Scientist: The target is a PadR N-terminal domain-containing transcription regulator from the TACK group.

Target sequence: MMFLEKISREMRERIVKGFLDIAIMAKLREGNPMSGYDVIAFVHEEFGILLSSGTVYSVLYSMERNGLVRGMWTKRKRVYKLTGRGEEIIKAVLNLIEEIQKTVKLLIGSK

Starting binder: MSDSEQKELQKSARRYLERLYDDFADEIKEILDDENAEDNEEALSRLYRKMLKEVDDFLEEQLDNFDDERFEDFLFDQAGNFEDRFNRIIR

Here is the predicted structure of the unmutated complex.
């Protein structure tokens, strides 16, 4: 039992890290801008995963360079909002949820 | 940003993060040396979150002051490395 829980948690962490940009965009669609720390808190609250700051900032800065989010400096922290392109991408991704599930099944073996 | 300026900024950032890690390593030792701590894992988890916040504050300060992709990538790599070292300790 404990062995399976460890594996389940490790797989959850891998999936969350691999889909982090998508998870951030999905959360940003709710309308509240997020800082890097807000992302860490969101992921911990939702998935029980503590991500490193390096991971989160790397993803956020890559997303901004690719035009998916736009950062804005407040006097204390940088917060991110979706761009129009980011909105289009996350809408498309959400329409593909079943295809994503099928791809994952194929990757780990379809019996 | 020039190559020599890049090297100086990287050296300064590495030094700061190493100092920060040393401070947290001392706190880890204090928690682990506590006699009958029933919540060692929870105390270490709280300390890790504190470290994440302090690293986050440092990153935001550096990123507010410098807009250079190479330096940004260096900062993220270094912060991740130090945080991962700490995370392995508290597992």
């Amino acid at each position: 039992m404990m062995f399976l829980e460890k594996i389940s948690r490790e797989m959850r962490e891998r999936i969350v890290k691999g889909f982090l940009d998508i998870a951030i965009m999905a959360k940003l669609r709710e309308g509240n801008p997020m800082s890097g720390y807000d992302v860490i808190a969101f992921v911990h609250e939702e998935f029980g995963i503590l991500l490193s700051s390096g991971t989160v900032y790397s993803v956020l800065y890559s997303m901004e360079r690719n035009g998916l989010v736009r950062g804005m400096w407040t006097k204390r922290k940088r917060v991110y909002k979706l761009t129009g392109r980011g909105e289009e991408i996350i809408k498309a991704v959400l329409n593909l949820i079943e295809e994503i599930q099928k791809t994952v099944k194929l990757l780990i073996g379809s019996k | 940003m020039s190559d020599s300026e890049q090297k100086e900024l990287q050296k300064s950032a590495r030094r700061y993060l190493e100092r920060l890690y040393d401070d947290f390593a001392d706190e880890i030792k204090e928690i682990l040396d506590d006699e009958n701590a029933e919540d060692n894992e929870e105390a270490l988890s709280r300390l890790y979150r504190k470290m994440l916040k302090e690293v986050d504050d440092f990153l935001e300060e550096q990123l507010d002051n410098f807009d250079d992709e190479r330096f940004e990538d260096f900062l993220f790599d270094q912060a991740g490395n130090f945080e991962d070292r700490f995370n392995r300790i508290i597992r």

Colleague: All the structures and outcomes here are computed, so real binding may differ.

Scientist: The binder's L52, in helix 2, rests on the target's S52 and hydrogen-bonds to S53 through its backbone. Is binding impaired by L52F?

Colleague: Yes, it's predicted to be impaired, and the complex has no reliable pose. The phenyl ring may be too bulky for this spot.

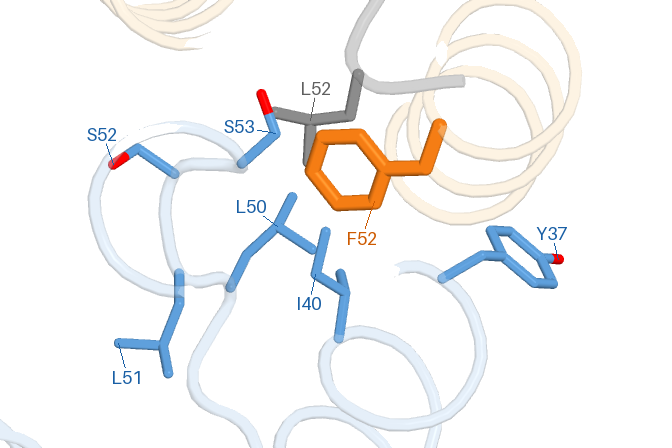
L52F near the target's L50, S52 and S53, with the old side chain gray, the new one orange and target residues blue. Each close-up shows one of several predicted models, with close polar atoms joined by dashes; the description keeps to bonds found in a majority of the models.

Scientist: F76, in the binder's helix 3, lies against the target's Y57, S58 and Y61. Does F76L help or hurt?

Colleague: It's predicted to hurt, leaving the binder's placement uncertain. Leucine is still hydrophobic, but probably can't match a broad ring against those tyrosines.

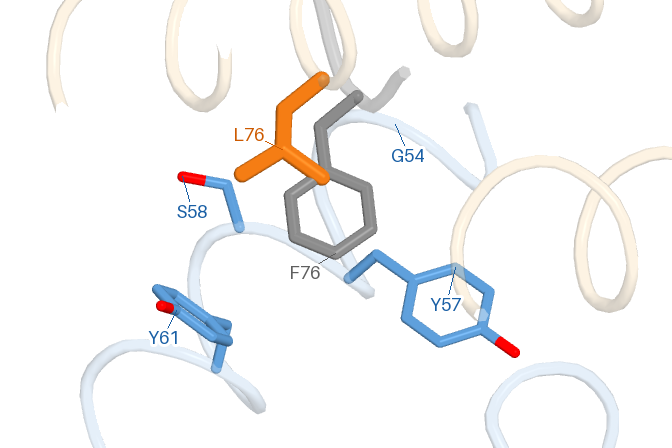
F76L with the target's Y57, S58 and Y61.

Scientist: The binder's A79, also in helix 3, just grazes the target's G54. Is A79L favourable or unfavourable?

Colleague: Unfavourable in the prediction, with no dependable pose. Glycine has no side chain, so the helix probably passes close to the target's backbone, leaving little room for leucine.

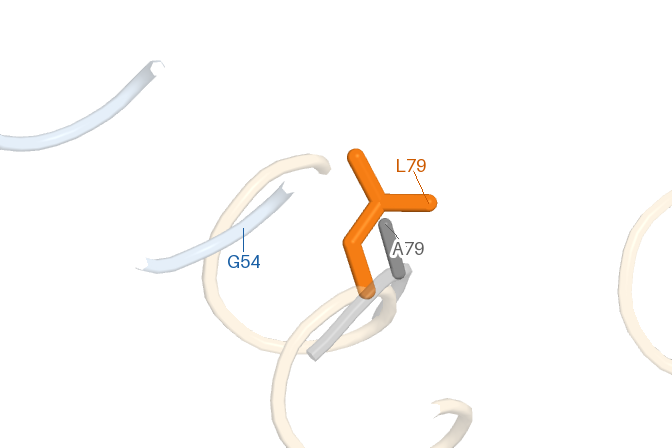
A79L overlaid on the parent's pose, beside the target's G54.

Scientist: N87, late in the binder's helix 3, has no lasting target contact. Give me a call on N87K: keep, cut, or indifferent?

Colleague: Keep; predicted binding improves, and this variant becomes the parent. The lysine hydrogen-bonds to the backbone of the target's L50, so its extra reach likely helps. Elsewhere, the binder's D56 meets the target's Y37, and its E60 trades contact with K77 for a hydrogen bond to R78's backbone.

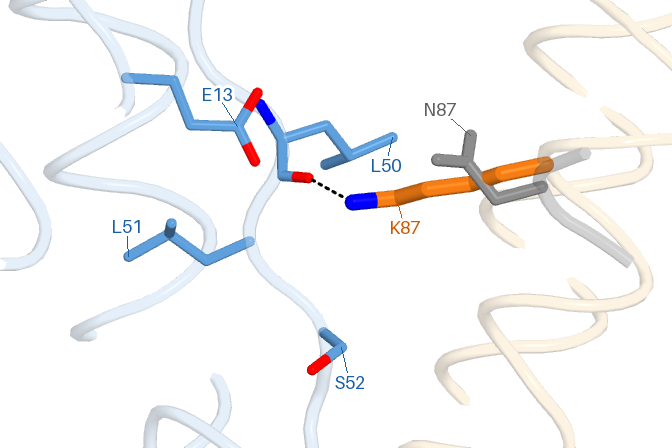
N87K near the target's E13 and L50.

Scientist: Now reverse the charge of that lysine bonded to the target's L50. Is binding impaired by K87D?

Colleague: Yes, severely, by the prediction, and no convincing pose remains. Aspartate can't donate that hydrogen bond, and the target's nearby E13 may repel it.

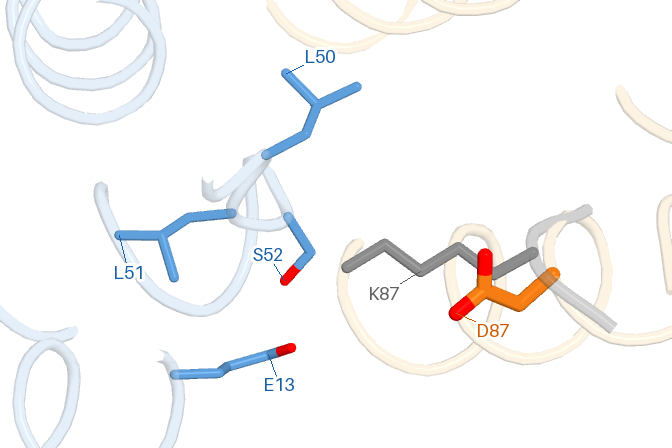
K87D overlaid on the parent's pose, near the target's E13 and L50.

Scientist: The binder's E83, in helix 3, sits on the target's S52 and S53, hydrogen-bonding to both the side chain and backbone of S53. Does E83K help or hurt?

Colleague: It's expected to hurt badly, with no settled pose. A carboxylate can accept hydrogen bonds from a serine hydroxyl and a backbone NH, while lysine's charged tip only donates, which probably undoes this anchor.

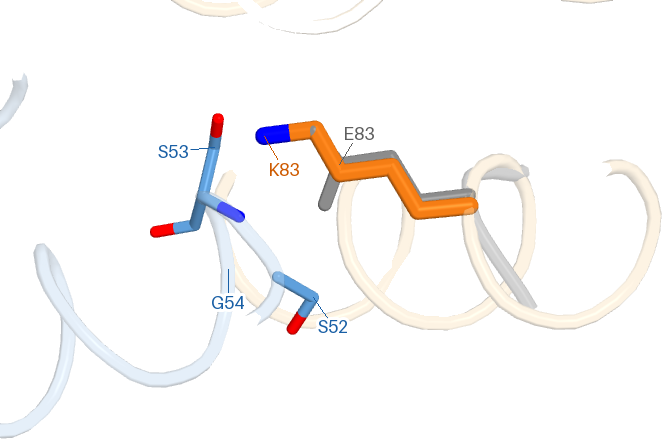
E83K overlaid on the parent's pose, with the target's S52, S53 and G54.

Scientist: E60, in the binder's helix 2, touches the target's Y57 and W73 and hydrogen-bonds to Y57 and R78's backbone. Is E60L favourable or unfavourable?

Colleague: Neither; it looks neutral in the prediction, so the parent stays. Leucine loses the hydrogen bonds but still lies against both rings, and that hydrophobic contact may compensate. The binder's D56 also leaves Y37, and its L63 leaves Y57.

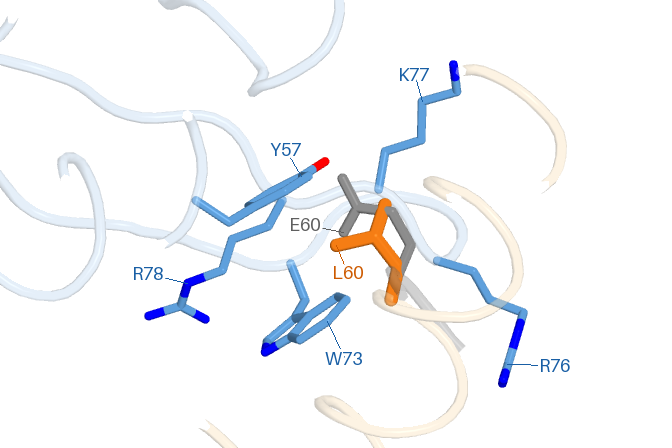
E60L among the target's Y57, W73 and R78.

Scientist: Back to the binder's F76, on the target's Y57, S58 and Y61. What's your call on F76A?

Colleague: Cut; predicted binding worsens sharply, and the pose is uncertain. A methyl group would leave most of that surface uncovered. With leucine also falling short, the position seems to need a large ring.

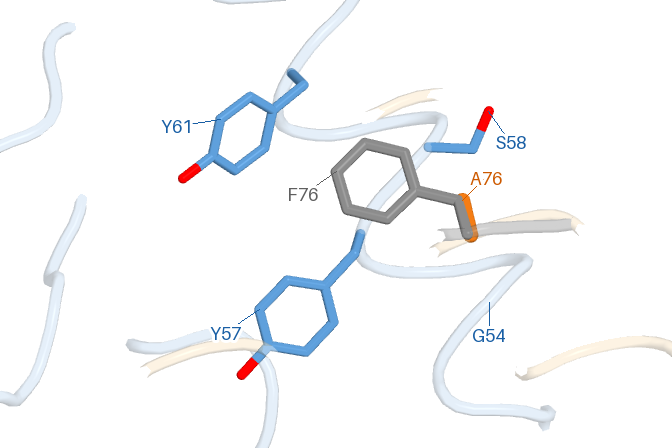
F76A overlaid on the parent's pose, with the target's Y57, S58 and Y61.

Scientist: The binder's L63, in helix 2, nestles against the target's Y57, Y61 and W73. Is binding impaired by L63A?

Colleague: Yes, it's predicted to be heavily impaired, with no trustworthy pose. Alanine is likely too short to fill the space among those aromatic rings.

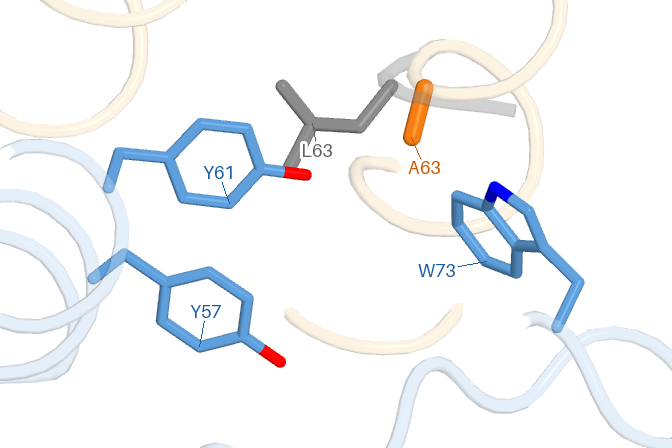
L63A overlaid on the parent's pose, with the target's Y57, Y61 and W73.

Scientist: In the current parent, the binder's L52 leans on the target's L50. Does L52I help or hurt?

Colleague: It helps greatly in the prediction, giving a new parent. Isoleucine reaches the target's I40, and the binder's L59 settles onto S53. Isoleucine is leucine's size but branches closer to the backbone, so the gain probably comes from shape, whereas phenylalanine added bulk.

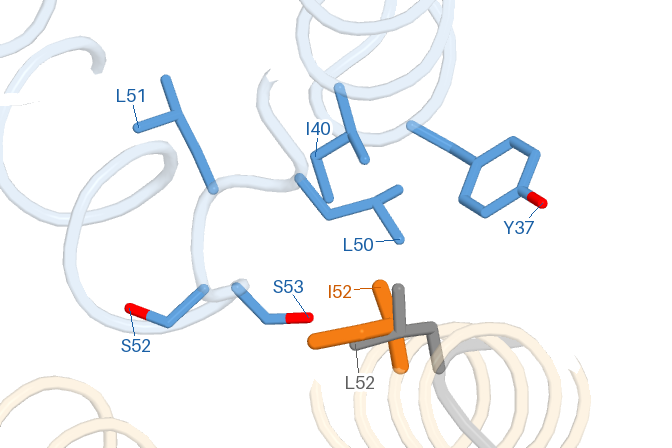
L52I near the target's I40 and L50.

Scientist: G80, in the binder's helix 3, only brushes the target's S52 and G54. Is G80N favourable or unfavourable?

Colleague: Neither; predicted binding is about level, and glycine stays. Asparagine hydrogen-bonds to the target's S52 and T55 and touches G54. The binder's F76 also meets G54, but its E83 loses a bond to that residue's backbone. The new polar contacts may merely replace bonds to water and the one lost.

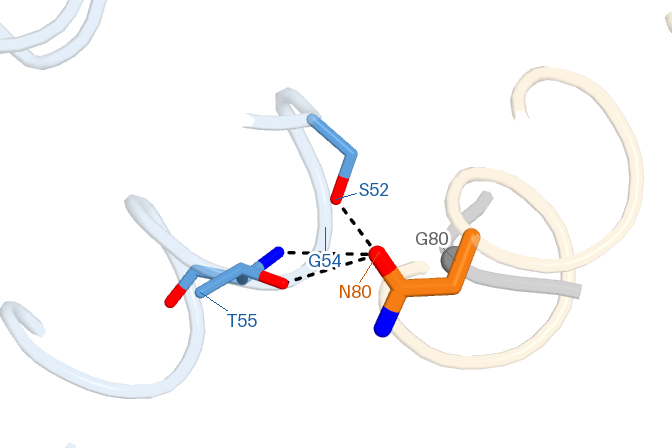
G80N with the target's S52, G54 and T55.

Scientist: The binder's E60 now rests on the target's Y57 and hydrogen-bonds to it. Keep, cut, or indifferent on E60D?

Colleague: Cut; predicted binding worsens. Aspartate keeps both Y57 contacts, and the binder's D56 gains hydrogen bonds to the target's Y37 and Y57. But the binder's D73 loses its salt bridge to R65, and its E83 loses the bond to G54. Since leucine was tolerated here, the cost may lie in a shift of the wider interface.

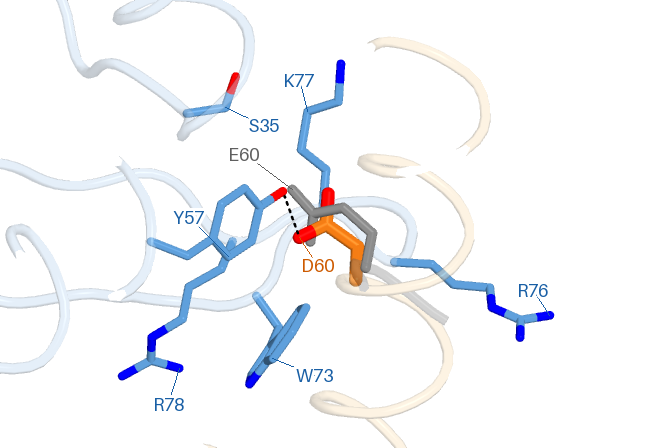
E60D near the target's Y57, W73 and K77.

Scientist: D56, in the binder's helix 2, touches the target's Y37 and Y57 and hydrogen-bonds to Y57. Is binding impaired by D56S?

Colleague: Not at all; it's predicted to be enhanced, and this becomes the parent. Serine keeps the packing against Y57, so the contacts alone don't explain the gain. Perhaps a small, neutral residue is easier to bury beside those rings than a charge.

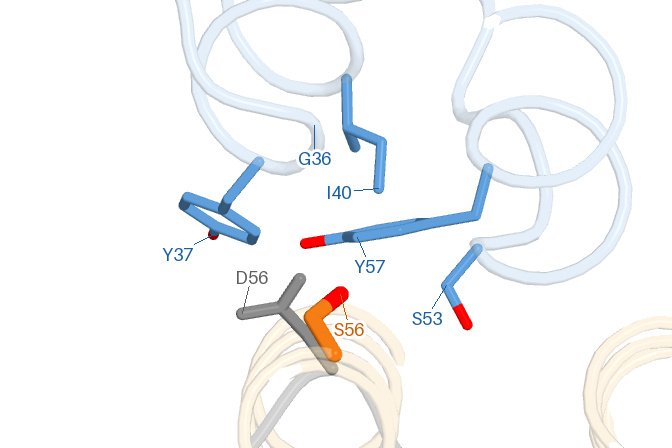
D56S near the target's Y37, S53 and Y57.

Scientist: The binder's D64, further along helix 2, lies on the target's W73. Does D64Q help or hurt?

Colleague: It's predicted to help, so the swap carries forward. Glutamine stays on W73 and hydrogen-bonds to the backbone of T74 and K75 in the adjoining loop, while the binder's E60 touches K77. The longer side chain, with an amide that both donates and accepts, likely suits that exposed backbone.

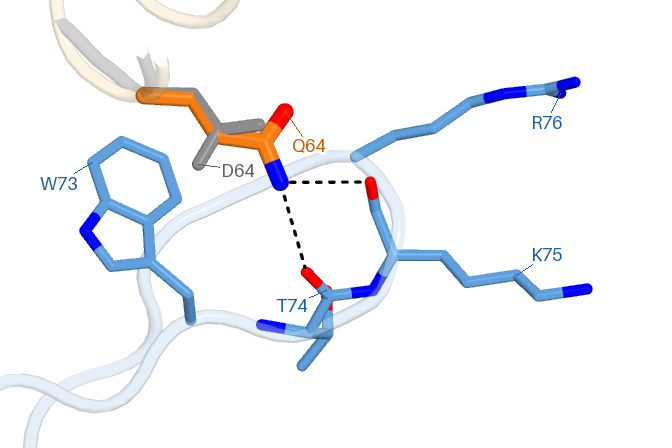
D64Q with the target's W73, T74 and K75.

Scientist: R49, in the binder's helix 2, leans on the target's L50. Is R49M favourable or unfavourable?

Colleague: Unfavourable, as modelled. Methionine keeps L50 and adds the target's Y37. However, the binder's I52 moves from L50 to Y37 and loses its backbone bond to S53, and its D73 loses the salt bridge to R65. The binder's E60 and F76 gain contacts with W73 and G54, but the rearrangement apparently costs more than it brings.

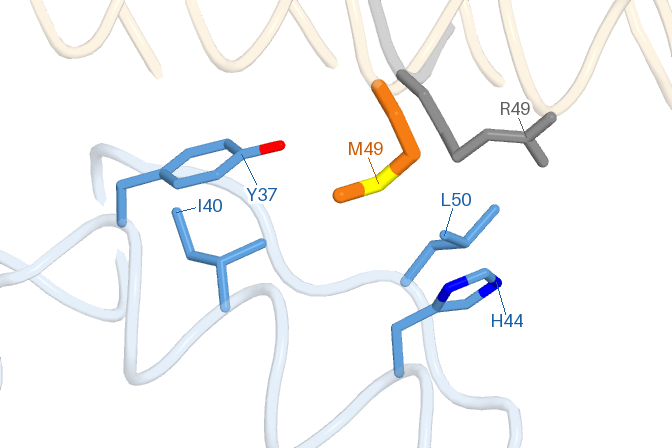
R49M near the target's Y37 and L50.

Scientist: The binder's A79 still only skims the target's G54. What's your call on A79V?

Colleague: Cut; predicted binding worsens, even though valine touches the target's S53 and the binder's E83 gains a hydrogen bond to S52. As with leucine, space is probably tight, and valine is also a poorer helix former than alanine.

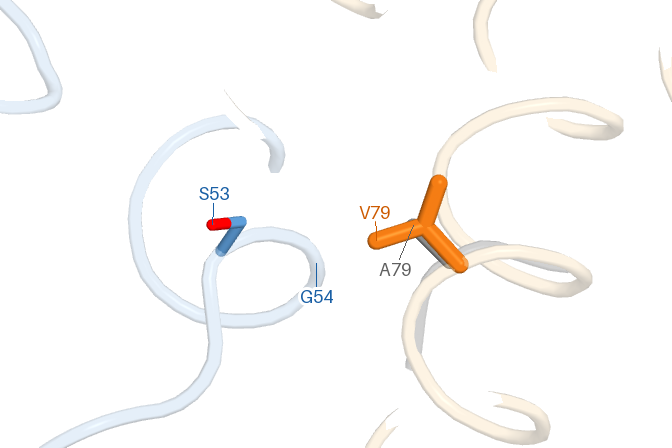
A79V beside the target's S53 and G54.

Scientist: In this parent, the binder's E60 touches the target's Y57 and K77 and hydrogen-bonds to Y57 and R78's backbone. Is binding impaired by E60D here?

Colleague: No, it's predicted to be preserved, and the parent stays. Aspartate keeps Y57 and K77 but loses R78. The binder's S56 and L63 gain contacts with Y37 and Y57, while its I52 and S56 lose hydrogen bonds to S53. The earlier penalty may have depended on the neighbouring acids at binder positions 56 and 64, both since replaced.

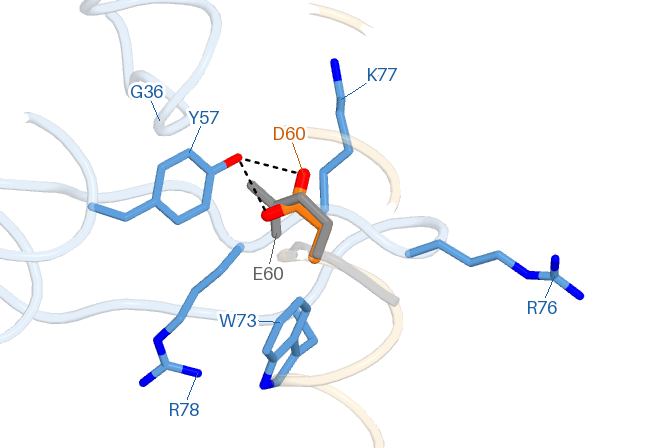
E60D with the target's Y57, K77 and R78.

Scientist: And the binder's G80, still in faint contact with the target's S52 and G54: does G80N help or hurt in this parent?

Colleague: Neither, according to the prediction. Asparagine touches G54 and hydrogen-bonds to S52 and T55's backbone, but the binder's E83 again loses its bond to G54. It looks like an even trade, so glycine remains.

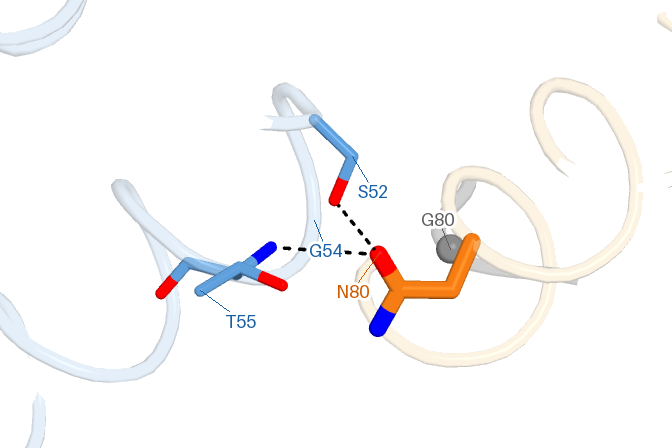
G80N beside the target's S52, G54 and T55.

Scientist: Which design comes out best overall?

Colleague: The one carrying N87K, L52I, D56S and D64Q. It has a confidently modelled interface and is predicted to bind far better than the start.

Final binder: MSDSEQKELQKSARRYLERLYDDFADEIKEILDDENAEDNEEALSRLYRKMIKEVSDFLEEQLQNFDDERFEDFLFDQAGNFEDRFKRIIR

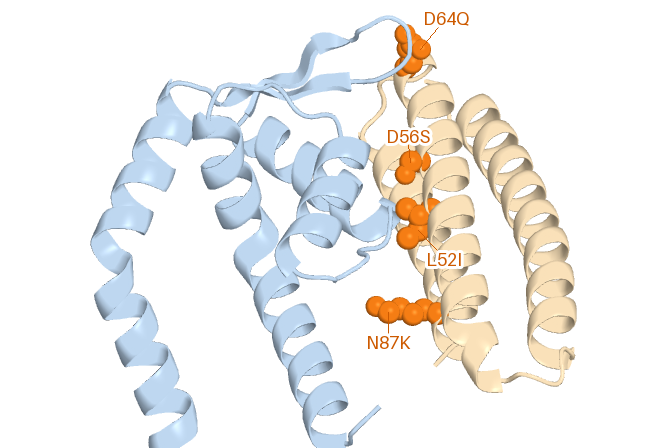
The whole final complex, with the target pale blue, the binder pale orange and side chains that differ from the start as orange spheres.

Scientist: So what does this target want from a binder?

Colleague: The predictions favour hydrophobic cover for the target's Y57, Y61 and W73, supplied by the binder's F76 and L63, and isoleucine at binder position 52 against the target's I40 and L50.

Around that core, they favour matched polar partners. The binder's E83 bonds to the target's S53 and G54, and its K87 forms a salt bridge with E13 in the final model. Its small, neutral S56 bonds to S53, and its Q64 reaches the backbone of T74 and K75. The binder's E69, E72 and D73 pair with the target's R65, though no swap tests them. Binder position 60 is more forgiving, depending on its surroundings, and asparagine at 80 adds bonds without predicted benefit.

On the binder, the predictions argue against shrinking 63 or 76, reversing the charge at 83 or 87, enlarging A79, and placing phenylalanine at 52 or methionine at 49.